# Tuning a nanobody against a Patescibacteria nucleotidyltransferase

The target, a nucleotidyltransferase from the Patescibacteria group (possibly a single domain of it): MELSKTKKLLLDLRRATQRLEEALEAEPTQLHQDATIQRFEFTFELAWKLMRVMILDKGIEVFGPKNVIRRAAQVELINDPETWIEFLKARNLTTHVYDQPVAEEIYNQAKKFPEVVRELIERAEKEIE

The starting nanobody: QVQLVESGGGLAQAGGSLRLSCAASGRTDIIEFYAWFRQPPGKEREFVAAGRRRGDSTYYADSVKGRFTISRDNAKNTVYLQMNSLKPEDTAVYYCAAIVFDDDDDFTMKYYWGQGTQVTVSS

Modelled complex:
Amino acid sequence: MELSKTKKLLLDLRRATQRLEEALEAEPTQLHQDATIQRFEFTFELAWKLMRVMILDKGIEVFGPKNVIRRAAQVELINDPETWIEFLKARNLTTHVYDQPVAEEIYNQAKKFPEVVRELIERAEKEIE
Amino acid sequence: QVQLVESGGGLAQAGGSLRLSCAASGRTDIIEFYAWFRQPPGKEREFVAAGRRRGDSTYYADSVKGRFTISRDNAKNTVYLQMNSLKPEDTAVYYCAAIVFDDDDDFTMKYYWGQGTQVTVSS
């Protein structure tokens, strides 16, 4: 059976979230911190694209992660758009991450991210049943 | 838009101190981080110190940790770099920077830079 684009994104997001959680549990080294930041960035990309596809499935077209996050809150895929905007800011830091303060800020957001992503996953699963 | 003006640079002897100032103007309410960078002669620009505009988080390059202190005066929209125990290798043009997330561009990161102030440390 072929999976829909939404179901594939949801499955990929679940796997990415688990890999991010595993990286956060590991003893921190500089190499592990870099891998954690990369997993955070990847997981965030899957999350906002899942929201975009589900919003499009409702007949609403939005462009860019800021607008997707705001619309996702309006359609109750997520509760707290302000928290998701802080994650978006952290994702934007990942493209220029070689300064120490940027890496620590991203890491602090990455620690909070899995709990919030699992809420999105639960709501997305209910919608596609 | 944010404008930054550095001052306080000059000539110091090794072991001495200098205090740099950076006055911010314009849309200072959108600044997330203040930072100091420096460019030694013939080298690339390198990070020195940063702090959040709101909150107490500060960060330092290993080469300056324990010697330099970043601070701010929010009433004056001014950030400072206190440089103690100066070394000749601290000689550089020092740049103030402000880091902003652009709401109109999906909160992409933008840097605003000052013009720089020269610090020269003689042995």

The site was mostly helical. The nanobody's CDR3 lay across target K66, I85, K89, N92 and L93 and reached the loop residue H96. CDR1 touched target K89 and E105, while CDR2 and framework residue F47 covered a patch formed by target P101, E104 and E105. Numbering runs sequentially along each chain and follows no antibody scheme.

None of these binders was made or assayed, so all structures and binding effects are predictions. Each mutant was built from and compared with the working design, meaning the best sequence up to that point.

## CDR3 and the contacts flanking it

Where Y59W+F101I was introduced, predicted affinity slipped. In CDR2, Y59 had rested against target P101 and E104 and hydrogen bonded to E105, while F101 in CDR3 had covered target K89 and L93. Tryptophan is bulkier than tyrosine and lacks its hydroxyl, and isoleucine has no flat ring. Either could have spoiled the fit, but the mutant had no reliable pose to show how.

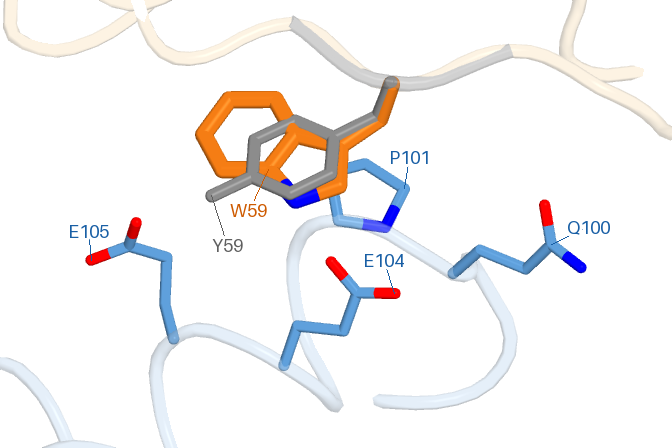
Y59W overlaid on the working design's pose, with the old side chain gray, the new one orange, and target Q100, P101, E104 and E105 blue. The close-ups each come from a single predicted structure, whose polar contacts are dashed; only those that persist from model to model count as bonds in the text.

Y59H+D106Y disfavored binding in the predictions. D106 in CDR3 had sat against target G64 and P65, hydrogen bonding to the backbone of K66 and, through its own backbone, to target N92. A short carboxylate suits such a spot beside the main chain, and tyrosine may have been too large. The pose was uncertain, however, and histidine also changed position 59.

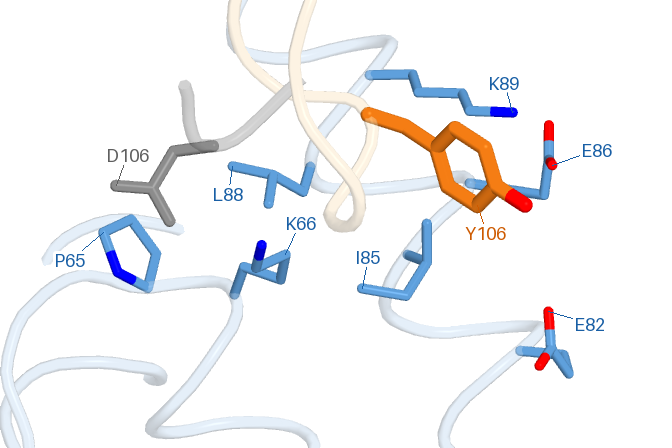
D106Y overlaid on the working design's pose near target P65, K66, I85 and L88.

The binder with F101R+F107L was expected to bind less tightly than the working design. F107 in CDR3 had nestled among target K66, I85 and K89, with a backbone hydrogen bond to N92. Lysines offer long hydrocarbon stems for rings to lean on, and this mutant removed both rings while adding a positive charge near target K89. That is a plausible cost, though no dependable complex emerged.

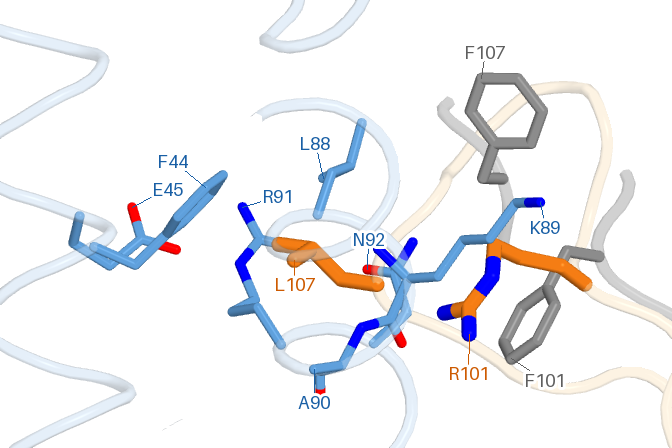
F101R+F107L overlaid on the working design's pose, with target L88, K89, R91 and N92.

Next came F101E+D103Y, which lowered computed affinity. D103 in CDR3 had held target K66 through a salt bridge and a backbone hydrogen bond, and tyrosine cannot supply that charge. Glutamate at 101 might pair with target K89 but is a poor partner for L93. The new contacts could not be established.

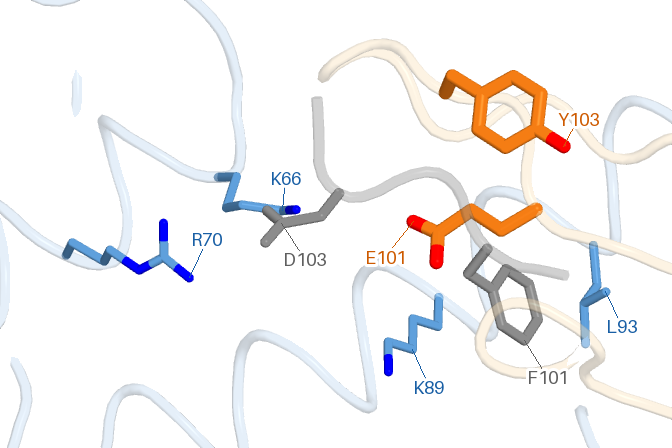
F101E+D103Y beside target K66, R70, K89 and L93.

The predicted change in binding for E32D+R52Y was a decrease. E32 in CDR1 had formed a salt bridge with target K89, as had R52 in CDR2 with target E105. Aspartate shortens the reach and tyrosine removes the charge, so both pairings may have suffered, although the mutant could not be placed with confidence.

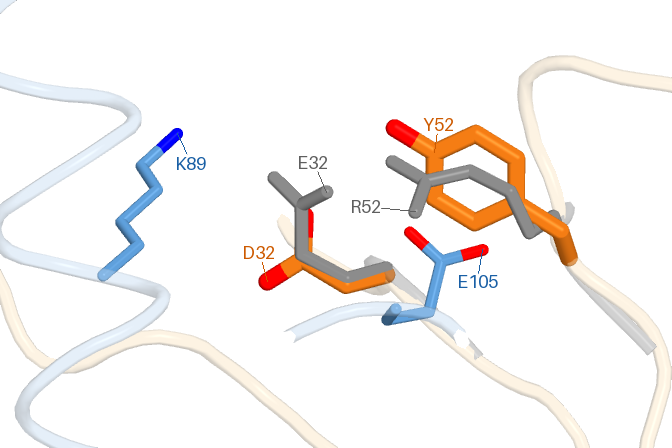
E32D+R52Y overlaid on the working design's pose near target K89 and E105.

With Y59R+D104W in place, modelled affinity fell. D104 in CDR3 had only grazed target K66, so it had little direct contact to lose. Arginine at 59 looks like a match for target E104 and E105, but it gives up the ring that lay against target P101. Without a trustworthy pose, the cause remained open.

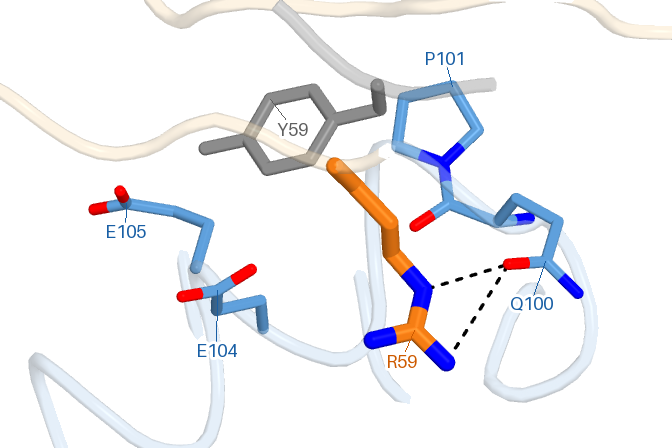
Y59R beside target Q100, P101, E104 and E105.

F101V+F107Y, both within CDR3, was predicted to disfavor binding. Valine offers target K89 and L93 less surface than phenylalanine, whereas tyrosine at 107 keeps the ring and adds a hydroxyl. Chemically the valine was the larger change, but the binding geometry was unresolved and neither replacement was tried alone.

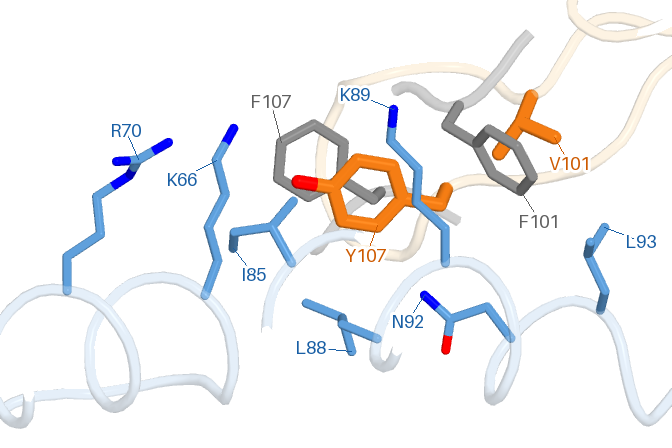
F101V+F107Y among target K66, R70, I85, K89 and L93.

## Around target H96 and E105

The binder with M109P+Y111F was expected to bind more tightly than the working design, which was still the starting sequence. Late in CDR3, M109 had touched target L93 and H96, and Y111 had only brushed target D99. Now P109 lay against target N92 and L93, and F111 took over the contact with H96. Proline may have stiffened the loop in a useful shape, though the credit belongs to the pair.

Elsewhere, Y59 gained packing against target E105 and a hydrogen bond to N108, D106 lost touch with target G64, and E32 came close to the like charge of target E86. Both replacements entered the working design.

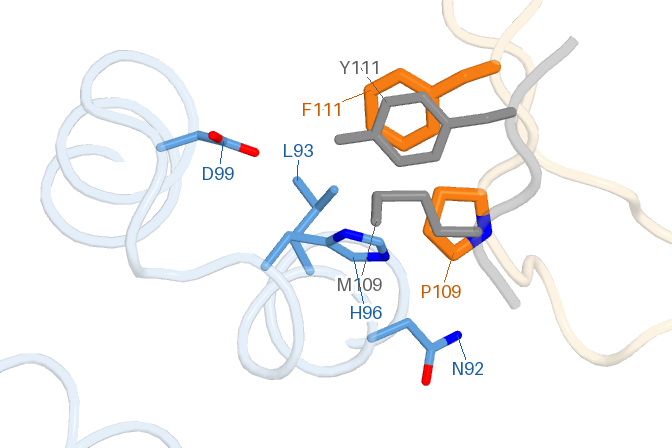
M109P+Y111F beside target N92, L93, H96 and D99.

Consider F33L+R52Y, which lowered predicted affinity relative to the new working design. F33 in CDR1 had leaned on target E105, while leucine found no stable contact. Y52 packed against target E105 and hydrogen bonded to it, replacing the arginine's salt bridge. A neutral partner may have served that glutamate less well, though the lost packing at 33 could also have mattered.

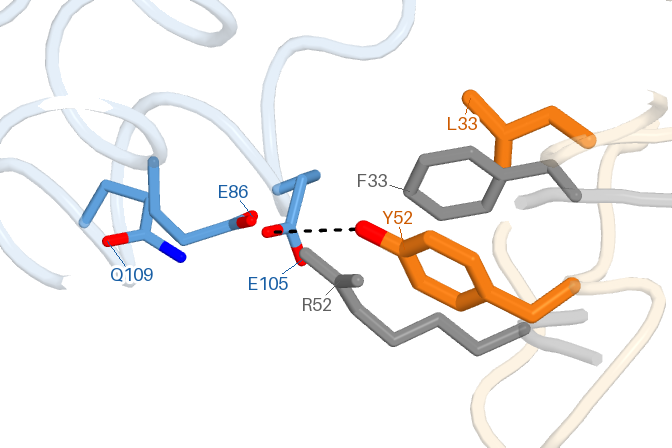
F33L+R52Y near target E86, E105 and Q109.

## The target lysines and the P101 patch

For E32N+F101P, the computed change in binding was a large decrease. Both original residues had engaged target K89, E32 by charge and F101 by packing. Asparagine is neutral, and proline removes the aromatic ring while constraining the backbone. The grip on that helix probably suffered, but no credible pose was available to check.

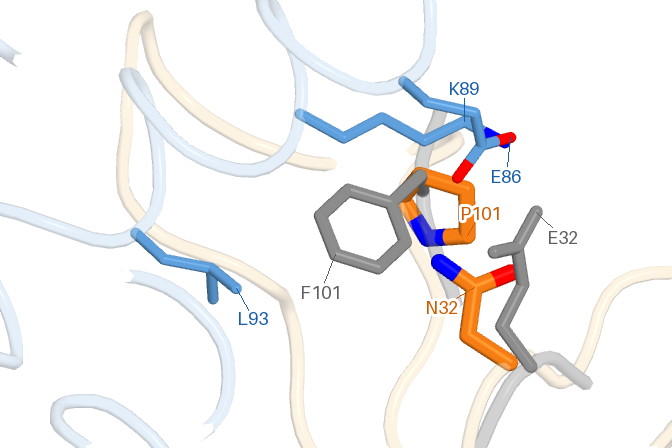
E32N+F101P overlaid on the working design's pose near target E86, K89 and L93.

Where E32I+F101G was made, predicted affinity dropped steeply. Isoleucine cannot form the salt bridge to target K89, and glycine leaves no side chain to cover K89 and L93. The pose was again uncertain. Every mutant that replaced F101 fared worse, which suggests a need for its ring, although each carried a second replacement.

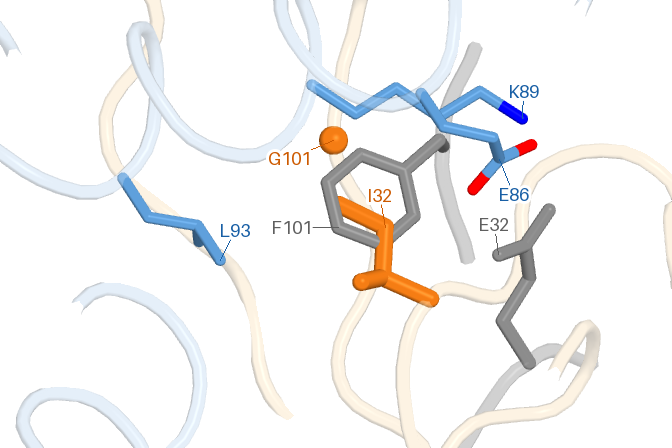
E32I+F101G beside target E86, K89 and L93.

Y59N+F107Y had a roughly neutral influence on modelled binding. N59 only skimmed target Q100, P101 and E104, giving up the tyrosine's packing and its hydrogen bonds to target E105 and N108. Y107 kept the phenylalanine's contacts and added a hydrogen bond to target R70. A gain at one position may have offset a loss at the other. The working design stayed unchanged.

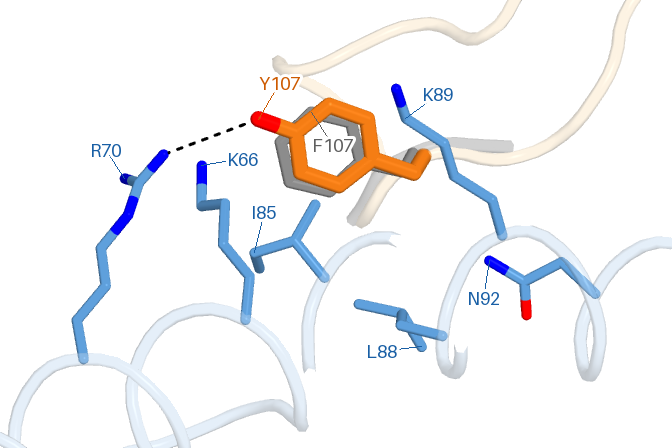
F107Y among target K66, R70, I85, K89 and N92.

The binder with D103Q+F107N was expected to bind far more weakly than the working design. Glutamine lacks the charge that had paired with target K66, and small, polar asparagine is a poor substitute for a ring among target K66, I85 and K89. Weakening these neighboring anchors together could explain the result, though the mutant had no reliable placement.

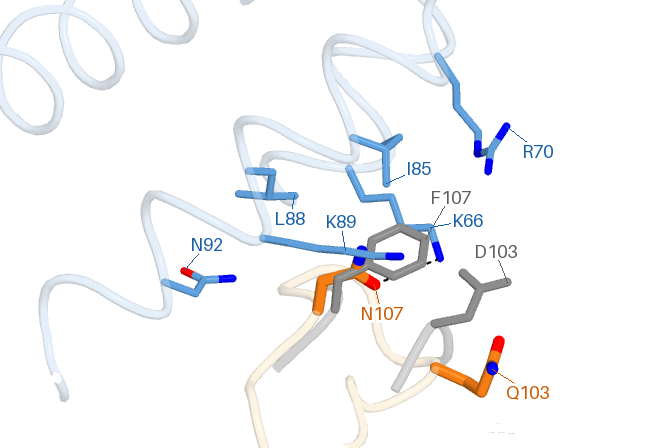
D103Q+F107N near target K66, R70, I85, K89 and N92.

Then came E32D+D106E, which sharply lowered computed affinity. Both charges were preserved, with one side chain shortened by a methylene and the other lengthened. The salt bridge from 32 to target K89, or the hydrogen bond from 106 to the target K66 backbone, may have depended on exact reach. No convincing pose distinguished these possibilities.

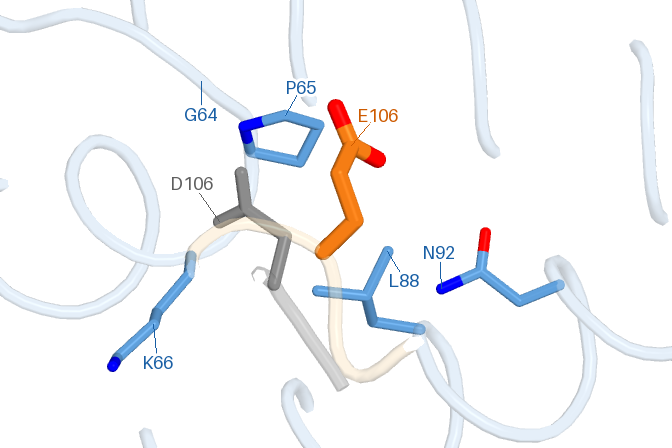
D106E beside target G64, P65, K66, L88 and N92.

The predicted effect of Y59I+P109G was a large loss of binding. Isoleucine cannot reproduce the tyrosine's hydrogen bonds to target E105 and N108. Glycine removes the ring that had met target N92 and L93, and it probably loosened CDR3 as well. The resulting complex was too uncertain to inspect.

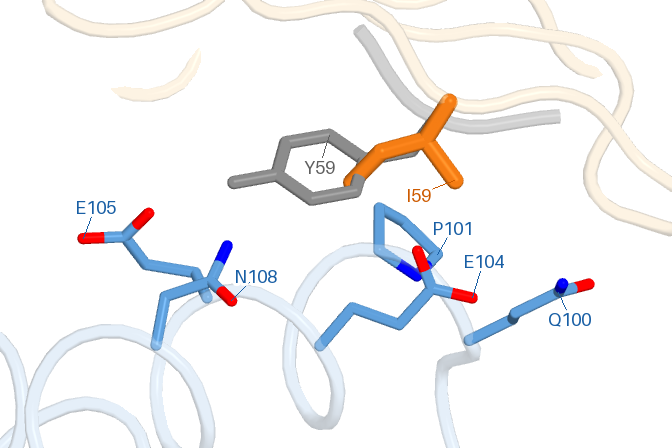
Y59I near target P101, E104, E105 and N108.

## CDR1 and CDR2 along the target's E105 helix

With I30L+E32Y in CDR1, predicted affinity climbed. Position 30 had no lasting target contact before or after. Y32 gave up the salt bridge to target K89 but packed against target K89, L93 and E105 and hydrogen bonded to E105. It also removed a negative charge from beside target E86. Nearby, F33 and A50 gained packing against target P101, as did R52 against target E105. The contacts point to the tyrosine, though an indirect effect of L30 cannot be excluded. Both replacements were carried forward.

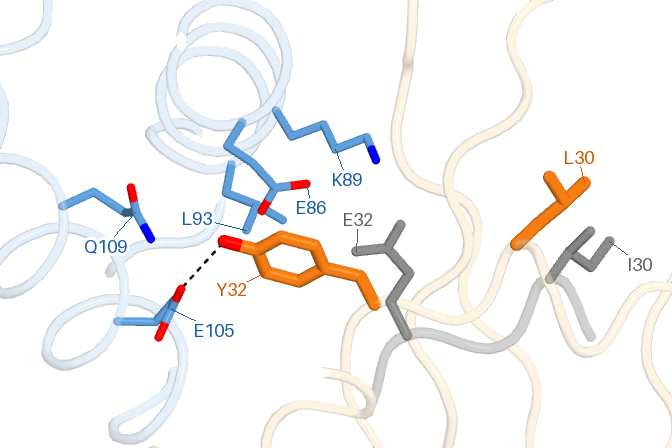
I30L+E32Y with target E86, K89, L93 and E105.

Y59A+D103N disfavored binding in the model. A59 touched only target P101, losing the tyrosine's packing against target E104 and E105 and its hydrogen bonds to E105 and N108. N103 kept the backbone hydrogen bond to target K66 but lost the salt bridge. Y32 gained a hydrogen bond to target E86 while leaving L93, and R52 stopped packing against target E105. The losses apparently outweighed the gain, and the mutant was dropped.

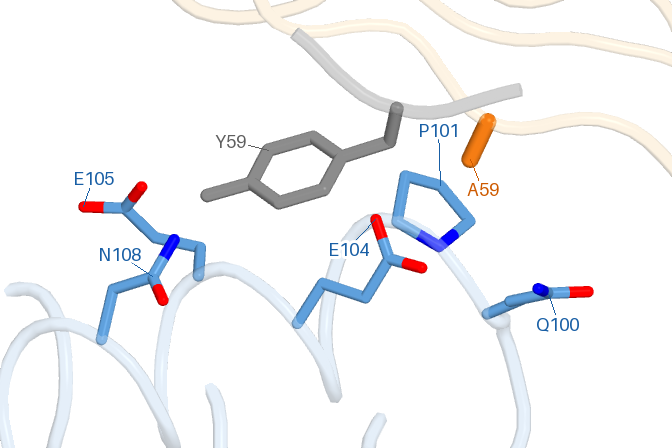
Y59A beside target P101, E104, E105 and N108.

The binder with F33L+R54S was expected to bind more tightly than the working design. L33 stayed against target E105 but no longer reached P101, and position 54 in CDR2 had no persistent contact either way. S57 took over from Y59 in hydrogen bonding to target N108. Hydrogen bonds from the Y60 backbone to target Q100 and from D106 to the target K66 backbone disappeared. These contacts do not readily explain the gain. F33L had earlier appeared in a losing mutant, so its partner or the surrounding sequence presumably mattered. Both replacements were kept.

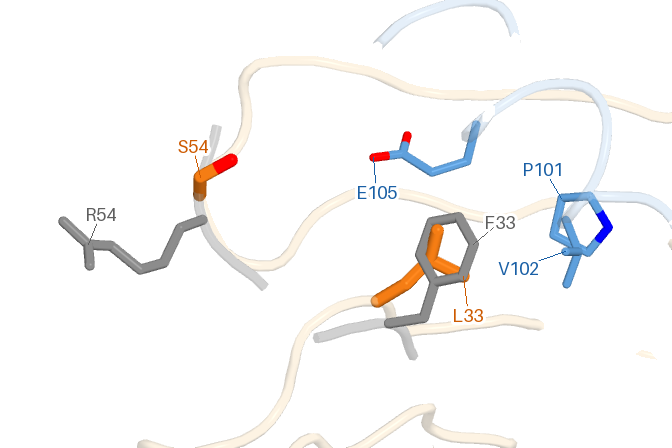
F33L+R54S with target P101, V102 and E105.

## The whole interface

The best design combined I30L+E32Y+F33L+R54S+M109P+Y111F. It was predicted to bind far better than the starting nanobody, and its interface was modelled with confidence.

Its sequence: QVQLVESGGGLAQAGGSLRLSCAASGRTDLIYLYAWFRQPPGKEREFVAAGRRSGDSTYYADSVKGRFTISRDNAKNTVYLQMNSLKPEDTAVYYCAAIVFDDDDDFTPKFYWGQGTQVTVSS

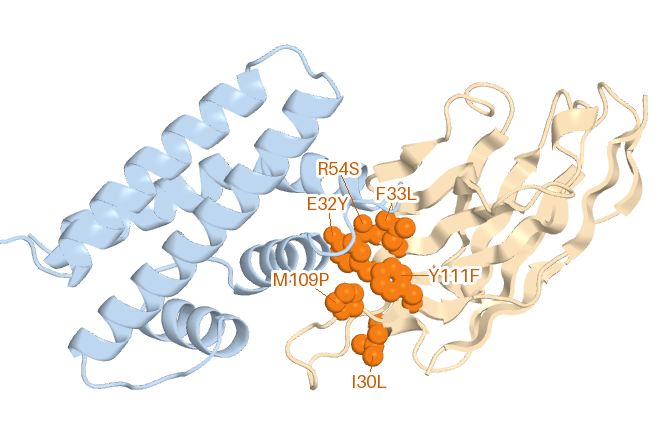
The final complex, with the target pale blue, the binder pale orange and side chains that differ from the start as orange spheres.

Because all replacements came in pairs, preferences at single positions are inferences. In CDR3, the predictions favored aromatic rings over the target's lysine stems and aliphatic residues: F101 on target K89 and L93, and F107 among target K66, I85, L88 and K89, where tyrosine may also serve. They favored proline at 109 against target L93 together with phenylalanine at 111 against target H96. Aspartates at 103 and 106 were best retained, although in the final complex they held target K66 and N92 through their backbones.

Across CDR1 and CDR2, the predictions favored surrounding target E105 with hydrogen-bonding tyrosines at 32 and 59, a positive arginine at 52 and a hydrophobic side chain at 33. Binder F37, F47 and A50 covered target P101, while D56 paired with target K112 and S57 with target N108. The changes to avoid, by these predictions, were removing the ring at 101 or 107, neutralizing R52, putting glycine at 109, replacing Y59 without a compensating contact, and treating aspartate and glutamate as interchangeable.